# Side-chain swaps in a minibinder against Skp1

The target is S-phase kinase-associated protein 1 (Skp1) from Aphididae.

Target sequence: MHRIKLQSADGEIFQVNFDIAKVSGTIITMIEDLGIEEGDGNFIPLPTTKGRILQKIINWATYHKDDPPTEDYDGSYEKRTDDLSDWDRDFVKLDQGTLFELMLSAKYLDIKGLVELTCKAIANIIRNRTPEQIREVFNIKNDFTAAEEEWVRKENDWCKEN

Starting binder sequence: SKFEEKLKKILKKFEKFLKEIEEFLEKDPDNPQKKKLQAILDAEIFELDEILKSENEKLFKEFLKNFENVVEFFREEIKKLKRR

In silico complex, binder last:
Amino acid sequence: MHRIKLQSADGEIFQVNFDIAKVSGTIITMIEDLGIEEGDGNFIPLPTTKGRILQKIINWATYHKDDPPTEDYDGSYEKRTDDLSDWDRDFVKLDQGTLFELMLSAKYLDIKGLVELTCKAIANIIRNRTPEQIREVFNIKNDFTAAEEEWVRKENDWCKEN
Amino acid sequence: SKFEEKLKKILKKFEKFLKEIEEFLEKDPDNPQKKKLQAILDAEIFELDEILKSENEKLFKEFLKNFENVVEFFREEIKKLKRR
């Protein structure tokens, strides 16, 4: 069994099986472009992914590496975008900062299933929330006065359509 | 169809909104607050794209109801960041 070494943005080295690494289109492309053979000891730098995020990606990939190919939606029965398996739902029980970093790293690494999962998680957090509730959930400080909030609301009326 | 005509009208308004946000986010892209806004925008665009592929009118109407709050949130945060 051959292993690939991944180097996180903060310099930590992770050794993973090739079956796990292949969930990432970016990593596969790097292996092909650099001529890295399985088990040859070379490492792949991941300059945008911190070690704690890379560990979560490896955990996700370990669980999902043998999943069947995603079926197209093009005529299948109704499926809601907020429908998550129990494992996926537990996996995304993360603070919002970690969730954002995870989504951004999944996009960089071209891990389609993980991008989809994290986008669904973020969209679920936003759903049916007011601007103030969104700021609270994502720990965004509101430094507007009441007058400034009223002024901003008046300028945003263009987005409301009868 | 009436659904397609309504969709095209809304997407034109959404396109103007997206262009404004893209221009703002490209300035100083390493700003942590702009990264949060980019992640939220990407999630909303992904959800919209999946709904359009499914052609599910019920889910699209639910998305639009939520999207007005998201637009208001973005414009408030953009104004806050422009005050600097």

All structures and binding changes here are computed predictions, not measurements.

## Round 1: Ile40Val, Glu50Lys, Lys79Trp

In the starting binder, Ile40 sits against the target's Phe100, Ile126 and Phe138, Lys79 touches its Glu155, and Glu50 has no stable partner. The predicted verdict on binding is much worse, and no reliable complex emerges. Valine may underfill the hydrophobic patch, though any of the swaps could be responsible.

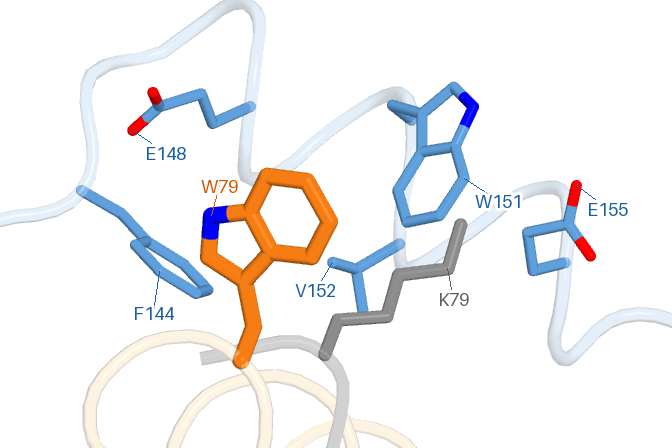
Lys79Trp near the target's Phe144, Trp151 and Glu155, with the old side chain gray, the new one orange and target residues blue. Throughout, dashed lines are the polar contacts of just the one model drawn; the text goes by what most predictions agree on, which may be fewer bonds.

## Round 2: Lys13Asn, Phe46Asp

The binder's Phe46, in helix 2, rests on the target's Glu116 and Cys119, while Lys13 makes no lasting contact. The pair is predicted to weaken binding sharply, leaving the placement uncertain. Aspartate probably costs the ring's packing and brings negative charge toward Glu116.

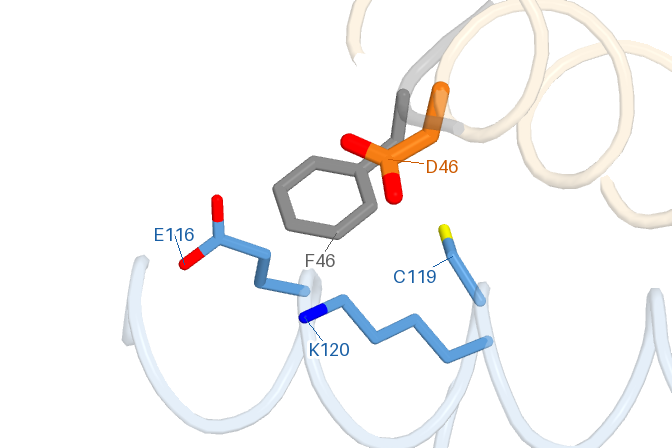
Phe46Asp beside the target's Glu116, Cys119 and Lys120.

## Round 3: Lys58Ala, Phe73Arg

In binder helix 3, Phe73 nestles among the target's Pro131, Ile134, Arg135 and Ile140; Lys58 has no regular partner. Carrying these swaps, the binder is predicted to bind far worse than the starting design. No dependable structure results, plausibly because arginine puts charge into a largely nonpolar site beside another arginine.

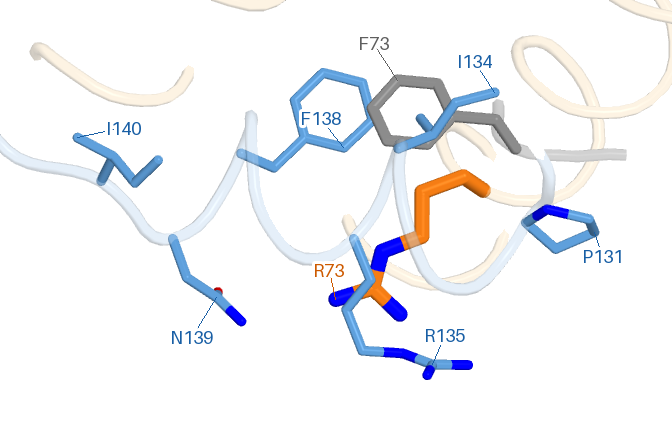
Phe73Arg among the target's Pro131, Ile134, Arg135 and Ile140.

## Round 4: Asn56Arg, Asn69Ile, Lys80Thr

The binder's Asn56 grazes the target's Glu78. Asn69 and Lys80 hydrogen-bond to the target backbone at Arg129 and Lys141 respectively, and Lys80 also lies against the target's Phe144. The set amounts to a large downgrade in predicted binding, with no trustworthy pose. Isoleucine's side chain cannot hydrogen-bond and threonine lacks lysine's reach, so both backbone links may be lost.

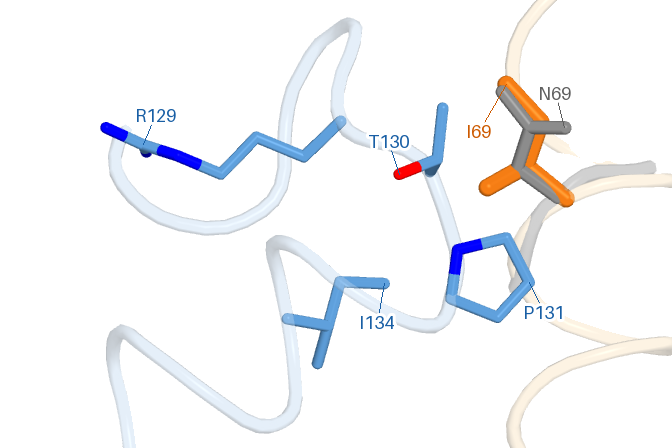
Asn69Ile laid onto the earlier pose, near the target's Arg129, Thr130 and Pro131.

## Round 5: Arg75Lys, Glu77Lys

The binder's Glu77 forms a salt bridge with the target's Arg135, and Arg75 has no consistent contact. For this variant, we would expect weaker binding than for the starting design, which remains the current lead. The complex is poorly defined, but turning attraction to Arg135 into repulsion is a plausible cause.

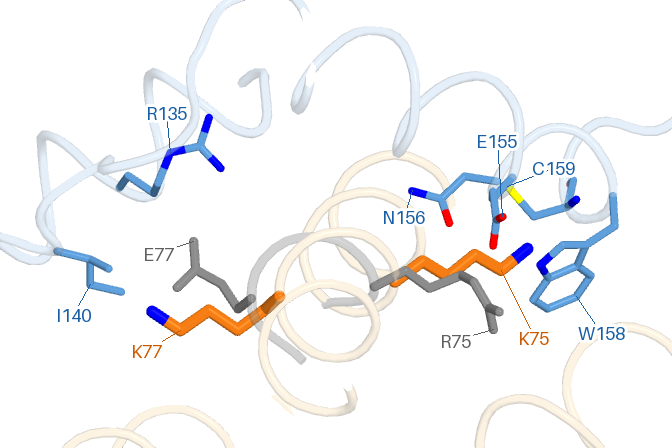
Glu77Lys and Arg75Lys laid onto the earlier pose, near the target's Arg135, Glu155 and Asn156.

## Round 6: Lys13Ile, Asn56Asp

Lys13, in binder helix 1, has no stable partner, and the loop residue Asn56 only brushes the target's Glu78. One would expect this variant to bind more tightly than the current lead, and both swaps are kept. Neither new residue holds a target contact, but the binder shifts and its Phe63 settles against the target's Arg127. The contacts do not explain how the swaps cause this.

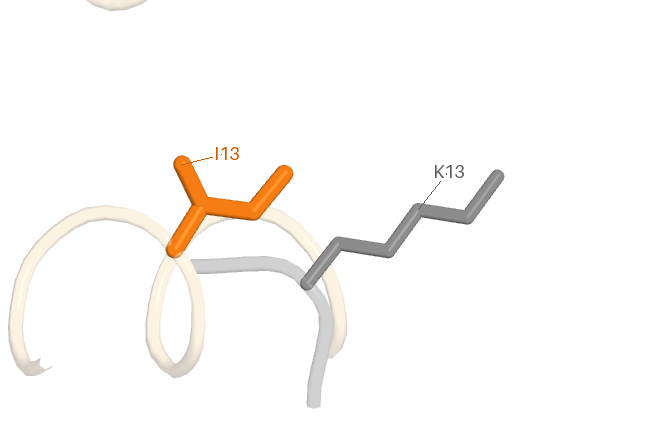
Lys13Ile with the old binder laid onto the new pose, and no target residue close enough to draw.

## Round 7: Ile40Glu, Phe46Val

The binder's Ile40 now touches the target's Phe100 and Phe138, and Phe46 covers its Val115, Glu116 and Cys119. The predicted verdict is a steep loss of binding, without a credible complex. Burying glutamate between aromatic rings is probably costly, and valine offers much less surface than phenylalanine.

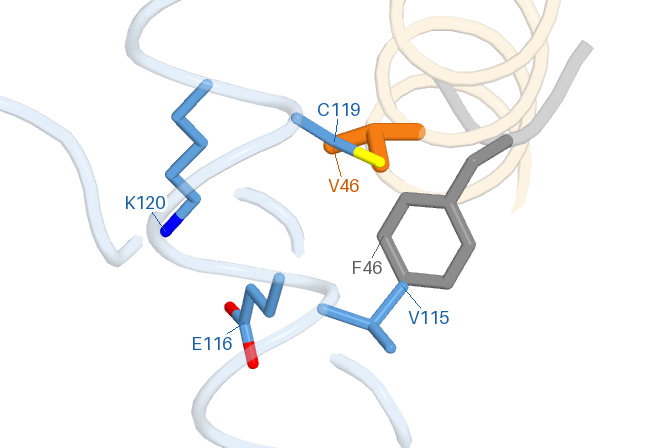
Phe46Val laid onto the earlier pose, near the target's Val115, Glu116 and Cys119.

## Round 8: Lys36Arg, Glu44Leu, Glu77Asp

The binder's Lys36 lies on the target's Phe100 and hydrogen-bonds to the backbone of its Phe138. Glu44 touches the target's Ile126, and Glu77 pairs with its Arg135. The swaps are predicted to weaken binding greatly, and the model finds no convincing arrangement. Two of them preserve charge, so shape and reach may matter, although Glu44Leu could equally be at fault.

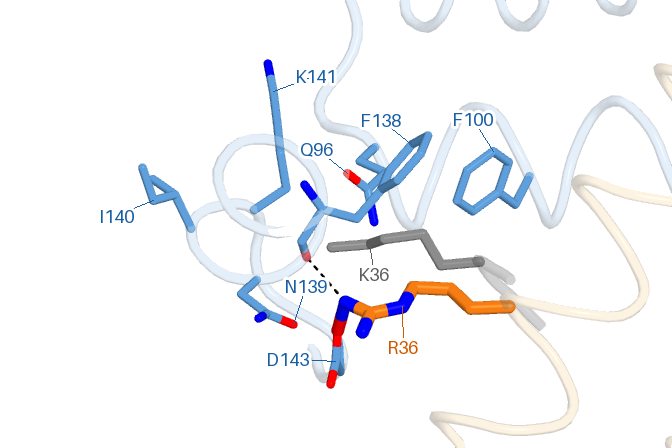
Lys36Arg near the target's Phe100, Phe138 and Ile140.

## Round 9: Asp42Leu, Leu59Lys

The binder's Asp42 touches the target's Met103 and forms a salt bridge with its Lys107, while Leu59 rests on its Tyr77. With these swaps, the binder is predicted to bind better than the current lead, and both carry forward. Leu42 lies against Met103 and Lys107, and Lys59 has no steady partner. Nonpolar packing on methionine and lysine's hydrocarbon stem may outweigh the lost salt bridge, though neither swap is tested alone.

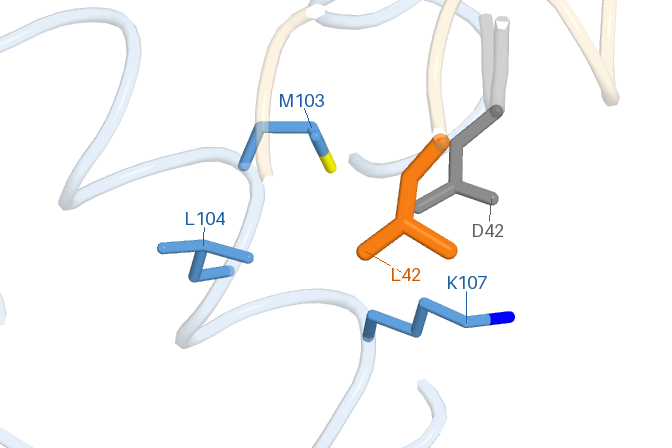
Asp42Leu beside the target's Met103, Leu104 and Lys107.

## Round 10: Ser54Lys, Arg75Ala

Neither Ser54, in binder helix 2, nor Arg75, in helix 3, touches the target consistently. Think of the pair as a major downgrade to predicted binding. Lys54 skims the target's Glu78 and Lys79, and the pose moves. Despite a new salt bridge from binder Lys59 to target Asp82, the binder's Lys36 and Phe63 lose their packing on the target's Ile140 and Arg127. That displacement may account for the loss.

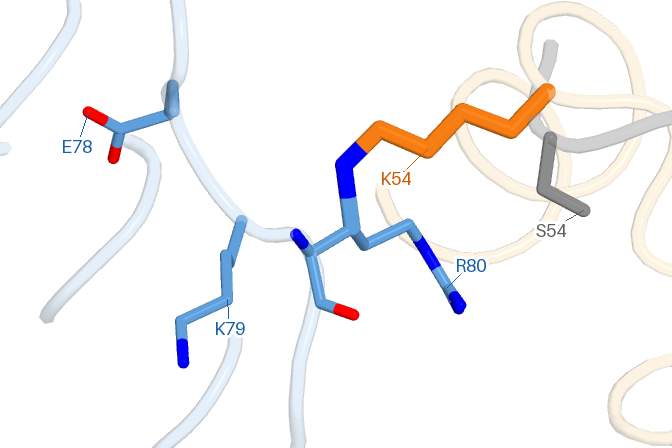
Ser54Lys near the target's Glu78, Lys79 and Arg80.

## Round 11: Arg75Ala, Arg83Lys

The binder's Arg75 still lacks a partner, and Arg83 leans on the target's Trp151. We would expect binding on par with the current lead, which stays in place. Lys83 touches the target's Phe144 and Trp151. Binder Glu72 gains a salt bridge to target Lys160, while binder Asn69 loses its backbone hydrogen bond. Since Arg75Ala appears tolerated here, Ser54Lys is the likelier cause of the previous round's loss.

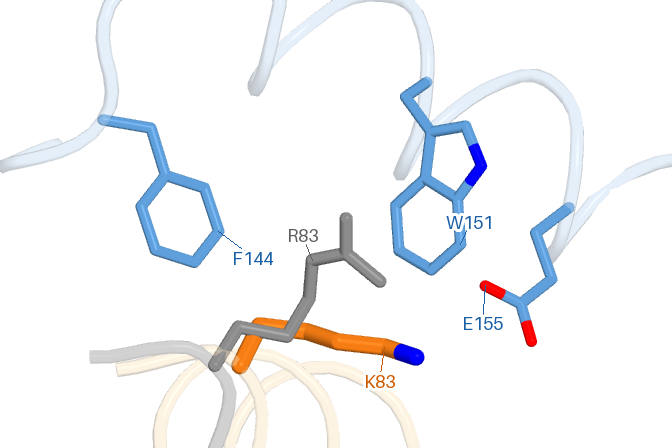
Arg83Lys near the target's Phe144, Trp151 and Glu155.

## Round 12: Gln38Lys, Ile40Lys, Asn66Asp

The binder's Gln38 grazes the target's Leu104, Ile40 contacts its Phe100 and Phe138, and Asn66 hydrogen-bonds to the backbone of its Asn128. One would expect far weaker binding than with the current lead, and no clear pose emerges. As with glutamate, a charge at position 40 probably suits the hydrophobic patch poorly. Aspartate also lacks asparagine's side-chain hydrogen-bond donor.

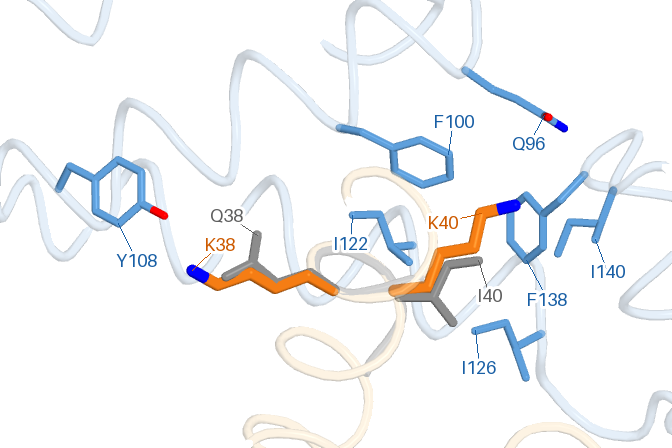
Ile40Lys and Gln38Lys laid onto the earlier pose, near the target's Phe100, Ile126 and Phe138.

## Round 13: Leu37Phe, Phe46Tyr

The binder's Leu37 lightly touches the target's Ile140, and Phe46 sits on its Glu116 and Cys119. The predicted verdict on binding is far worse. Phe37 presses on Ile140 and Tyr46 keeps the old partners, but the pose shifts and binder Lys36 loses Ile140. Extra bulk at either site may displace helix 2, though the contacts hardly explain so large a drop.

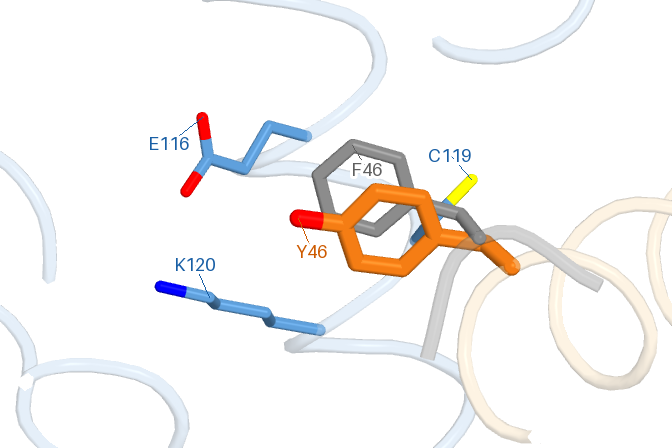
Phe46Tyr beside the target's Glu116, Cys119 and Lys120.

## Round 14: Ile40Met, Glu76Phe

The binder's Ile40 contacts the target's Phe100 and Phe138, while Glu76 forms a salt bridge with its Arg135. The pair is predicted to strengthen binding and joins the current lead. Met40 additionally reaches the target's Ile126 and Ile140, and Phe76 lies against its Arg135, Phe144 and Val152. The pose adjusts, bringing binder Glu72, Arg75 and Lys79 against target Asn156, Glu155 and Glu148 respectively. Flexible, uncharged methionine seems to fill its patch better, and the new ring covers nonpolar surface; either or both may supply the gain.

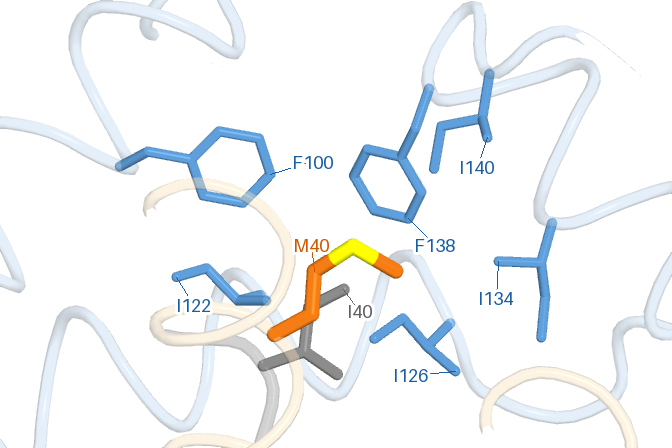
Ile40Met among the target's Phe100, Ile126, Phe138 and Ile140.

## Round 15: Glu72Leu, Lys79Phe, Lys80Arg

In binder helix 3, Glu72 touches the target's Pro131 and Asn156, and Lys79 its Glu148 and Trp151. Lys80 engages the target's Lys141 backbone, Asp143 and Phe144. Carrying these swaps, the binder is predicted to bind better than the current lead, and all three are retained.

Leu72 adds contact with the target's Arg153, and Phe79 with its Phe144 and Val152. Arg80 keeps lysine's partners but approaches the like-charged target Arg135. Elsewhere, binder Lys9 hydrogen-bonds to the backbone of target Cys159, binder Glu68 pairs with target Lys160, and binder Met40 loses target Ile140. Broader nonpolar packing is a likely benefit, though individual contributions remain unresolved.

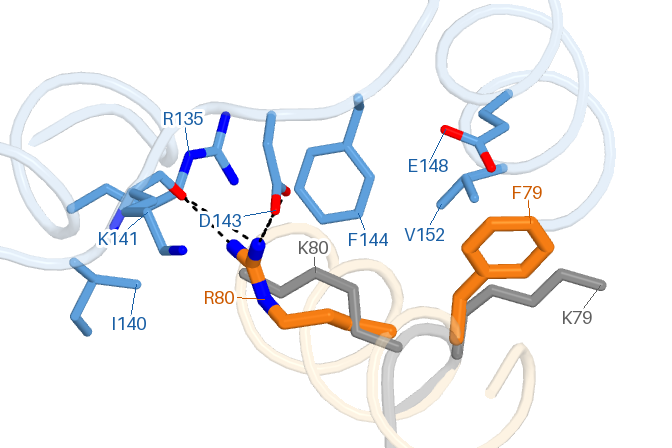
Lys80Arg and Lys79Phe near the target's Asp143, Phe144, Glu148 and Val152.

## Round 16: Asn66Leu, Phe79Met

The binder's Asn66 hydrogen-bonds to the backbone of the target's Asn128, and Phe79 meets its Phe144, Glu148, Trp151 and Val152. Think of these swaps as a downgrade to predicted binding. Leu66 touches the target's Arg127 and Asn128 without the hydrogen bond, and Met79 misses Trp151. Binder Lys9 and Glu68 also lose their recent polar links. New contacts between binder helix 1 and the target's Trp158 and Lys160 apparently do not compensate.

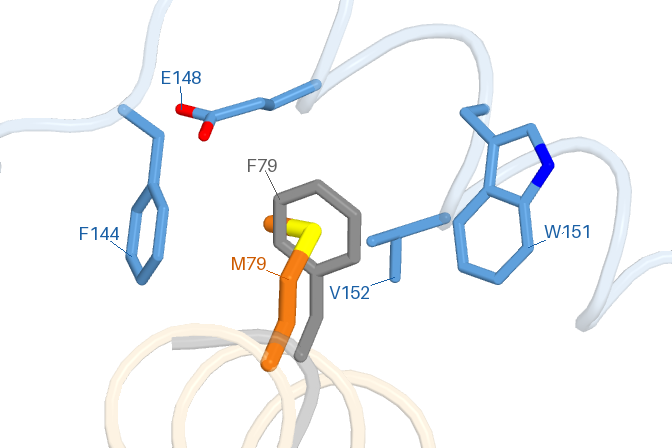
Phe79Met near the target's Phe144, Glu148, Trp151 and Val152.

## Round 17: Met40Ile, Phe79Lys, Arg80Lys

These swaps restore starting residues. The binder's Met40 touches the target's Phe100, Ile126 and Phe138, Phe79 spans its Phe144 and Trp151, and Arg80 pairs with its Asp143. We would expect weaker binding than with the current lead. Ile40 loses Ile126 and Lys79 loses Phe144, while Lys80 keeps the favorable contacts and avoids the target's Arg135. Binder Glu77 regains its salt bridge as Glu68 loses its own. Reduced packing at positions 40 and 79 is a likely explanation.

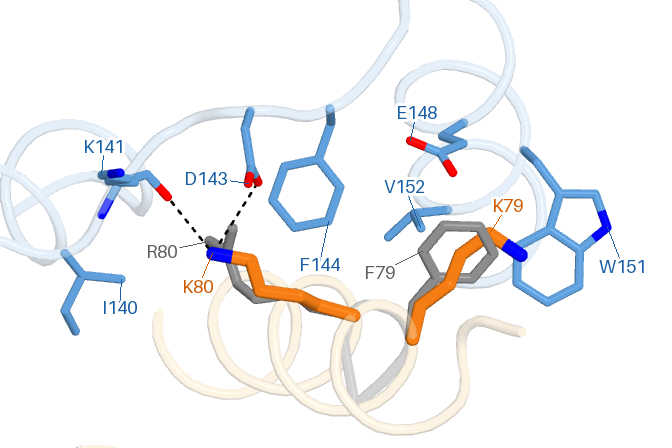
Arg80Lys and Phe79Lys near the target's Asp143, Phe144 and Trp151.

## Round 18: Gln38Ala, Glu77Asn

Both binder residues make only glancing contacts, Gln38 with the target's Leu104 and Glu77 with its Arg135, Ile140 and Phe144. One would expect this variant to bind more weakly than the current lead. Ala38 has no lasting partner, Asn77 only brushes Ile140, and binder Lys9, Glu68 and Arg75 lose contacts at the target's Cys159 and Lys160. Glutamate's charge may help offset the nearby target Arg135 and binder Arg80, but the direct contacts explain little.

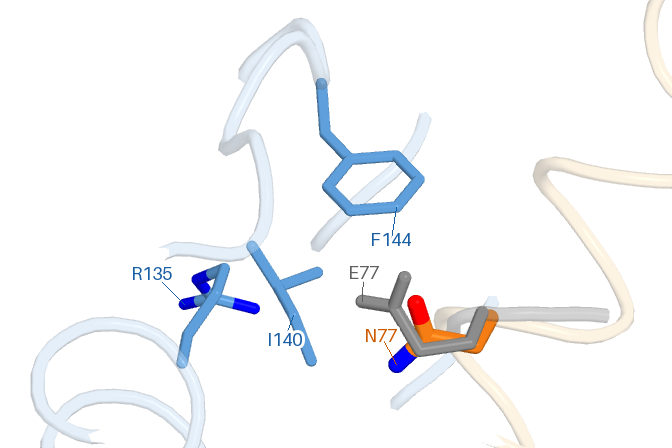
Glu77Asn near the target's Arg135, Ile140 and Phe144.

## The overall best design

The round 15 design ranks highest, with a confidently modelled interface and far stronger predicted binding than the start. It carries Lys13Ile, Ile40Met, Asp42Leu, Asn56Asp, Leu59Lys, Glu72Leu, Glu76Phe, Lys79Phe and Lys80Arg.

Final binder sequence: SKFEEKLKKILKIFEKFLKEIEEFLEKDPDNPQKKKLQAMLLAEIFELDEILKSEDEKKFKEFLKNFENVVLFFRFEIFRLKRR

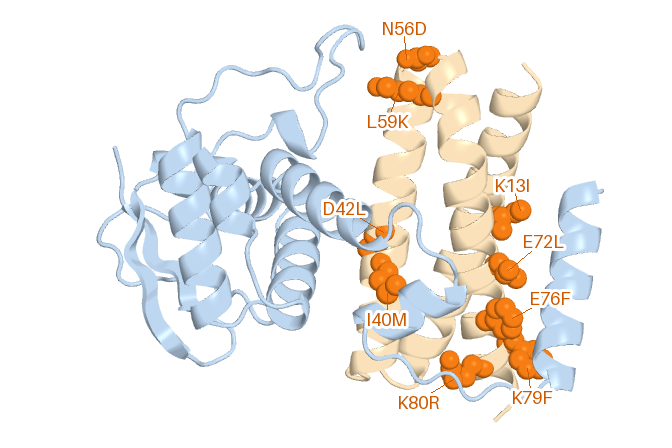
The final complex, with the target pale blue, the binder pale orange and side chains that differ from the start as orange spheres.

## What this target wants from a binder

The predictions favor close nonpolar packing along two binder helices, although grouped swaps leave individual preferences tentative. In helix 2, they favor methionine at position 40 against the target's Phe100, Ile126 and Phe138, leucine at 42 against its Met103 and Lys107, and phenylalanine at 46 over its Glu116 and Cys119. In helix 3, they favor leucine at 72 and phenylalanine at 73 around the target's Pro131, and phenylalanines at 76 and 79 against its Phe144 and Val152.

Around this packing, the favored binder keeps Lys36, Asn66 and a long basic residue at 80 for hydrogen bonds to the target backbone. It also retains Glu47 opposite the target's Arg127, and Glu77 near its Arg135.

The predictions argue against charge at binder positions 40 and 73, a smaller residue at 40, lysine at 54, and replacing Phe46 or Glu77, even with close relatives. Salt bridges at 42 and 76 appear dispensable when nonpolar packing takes their place.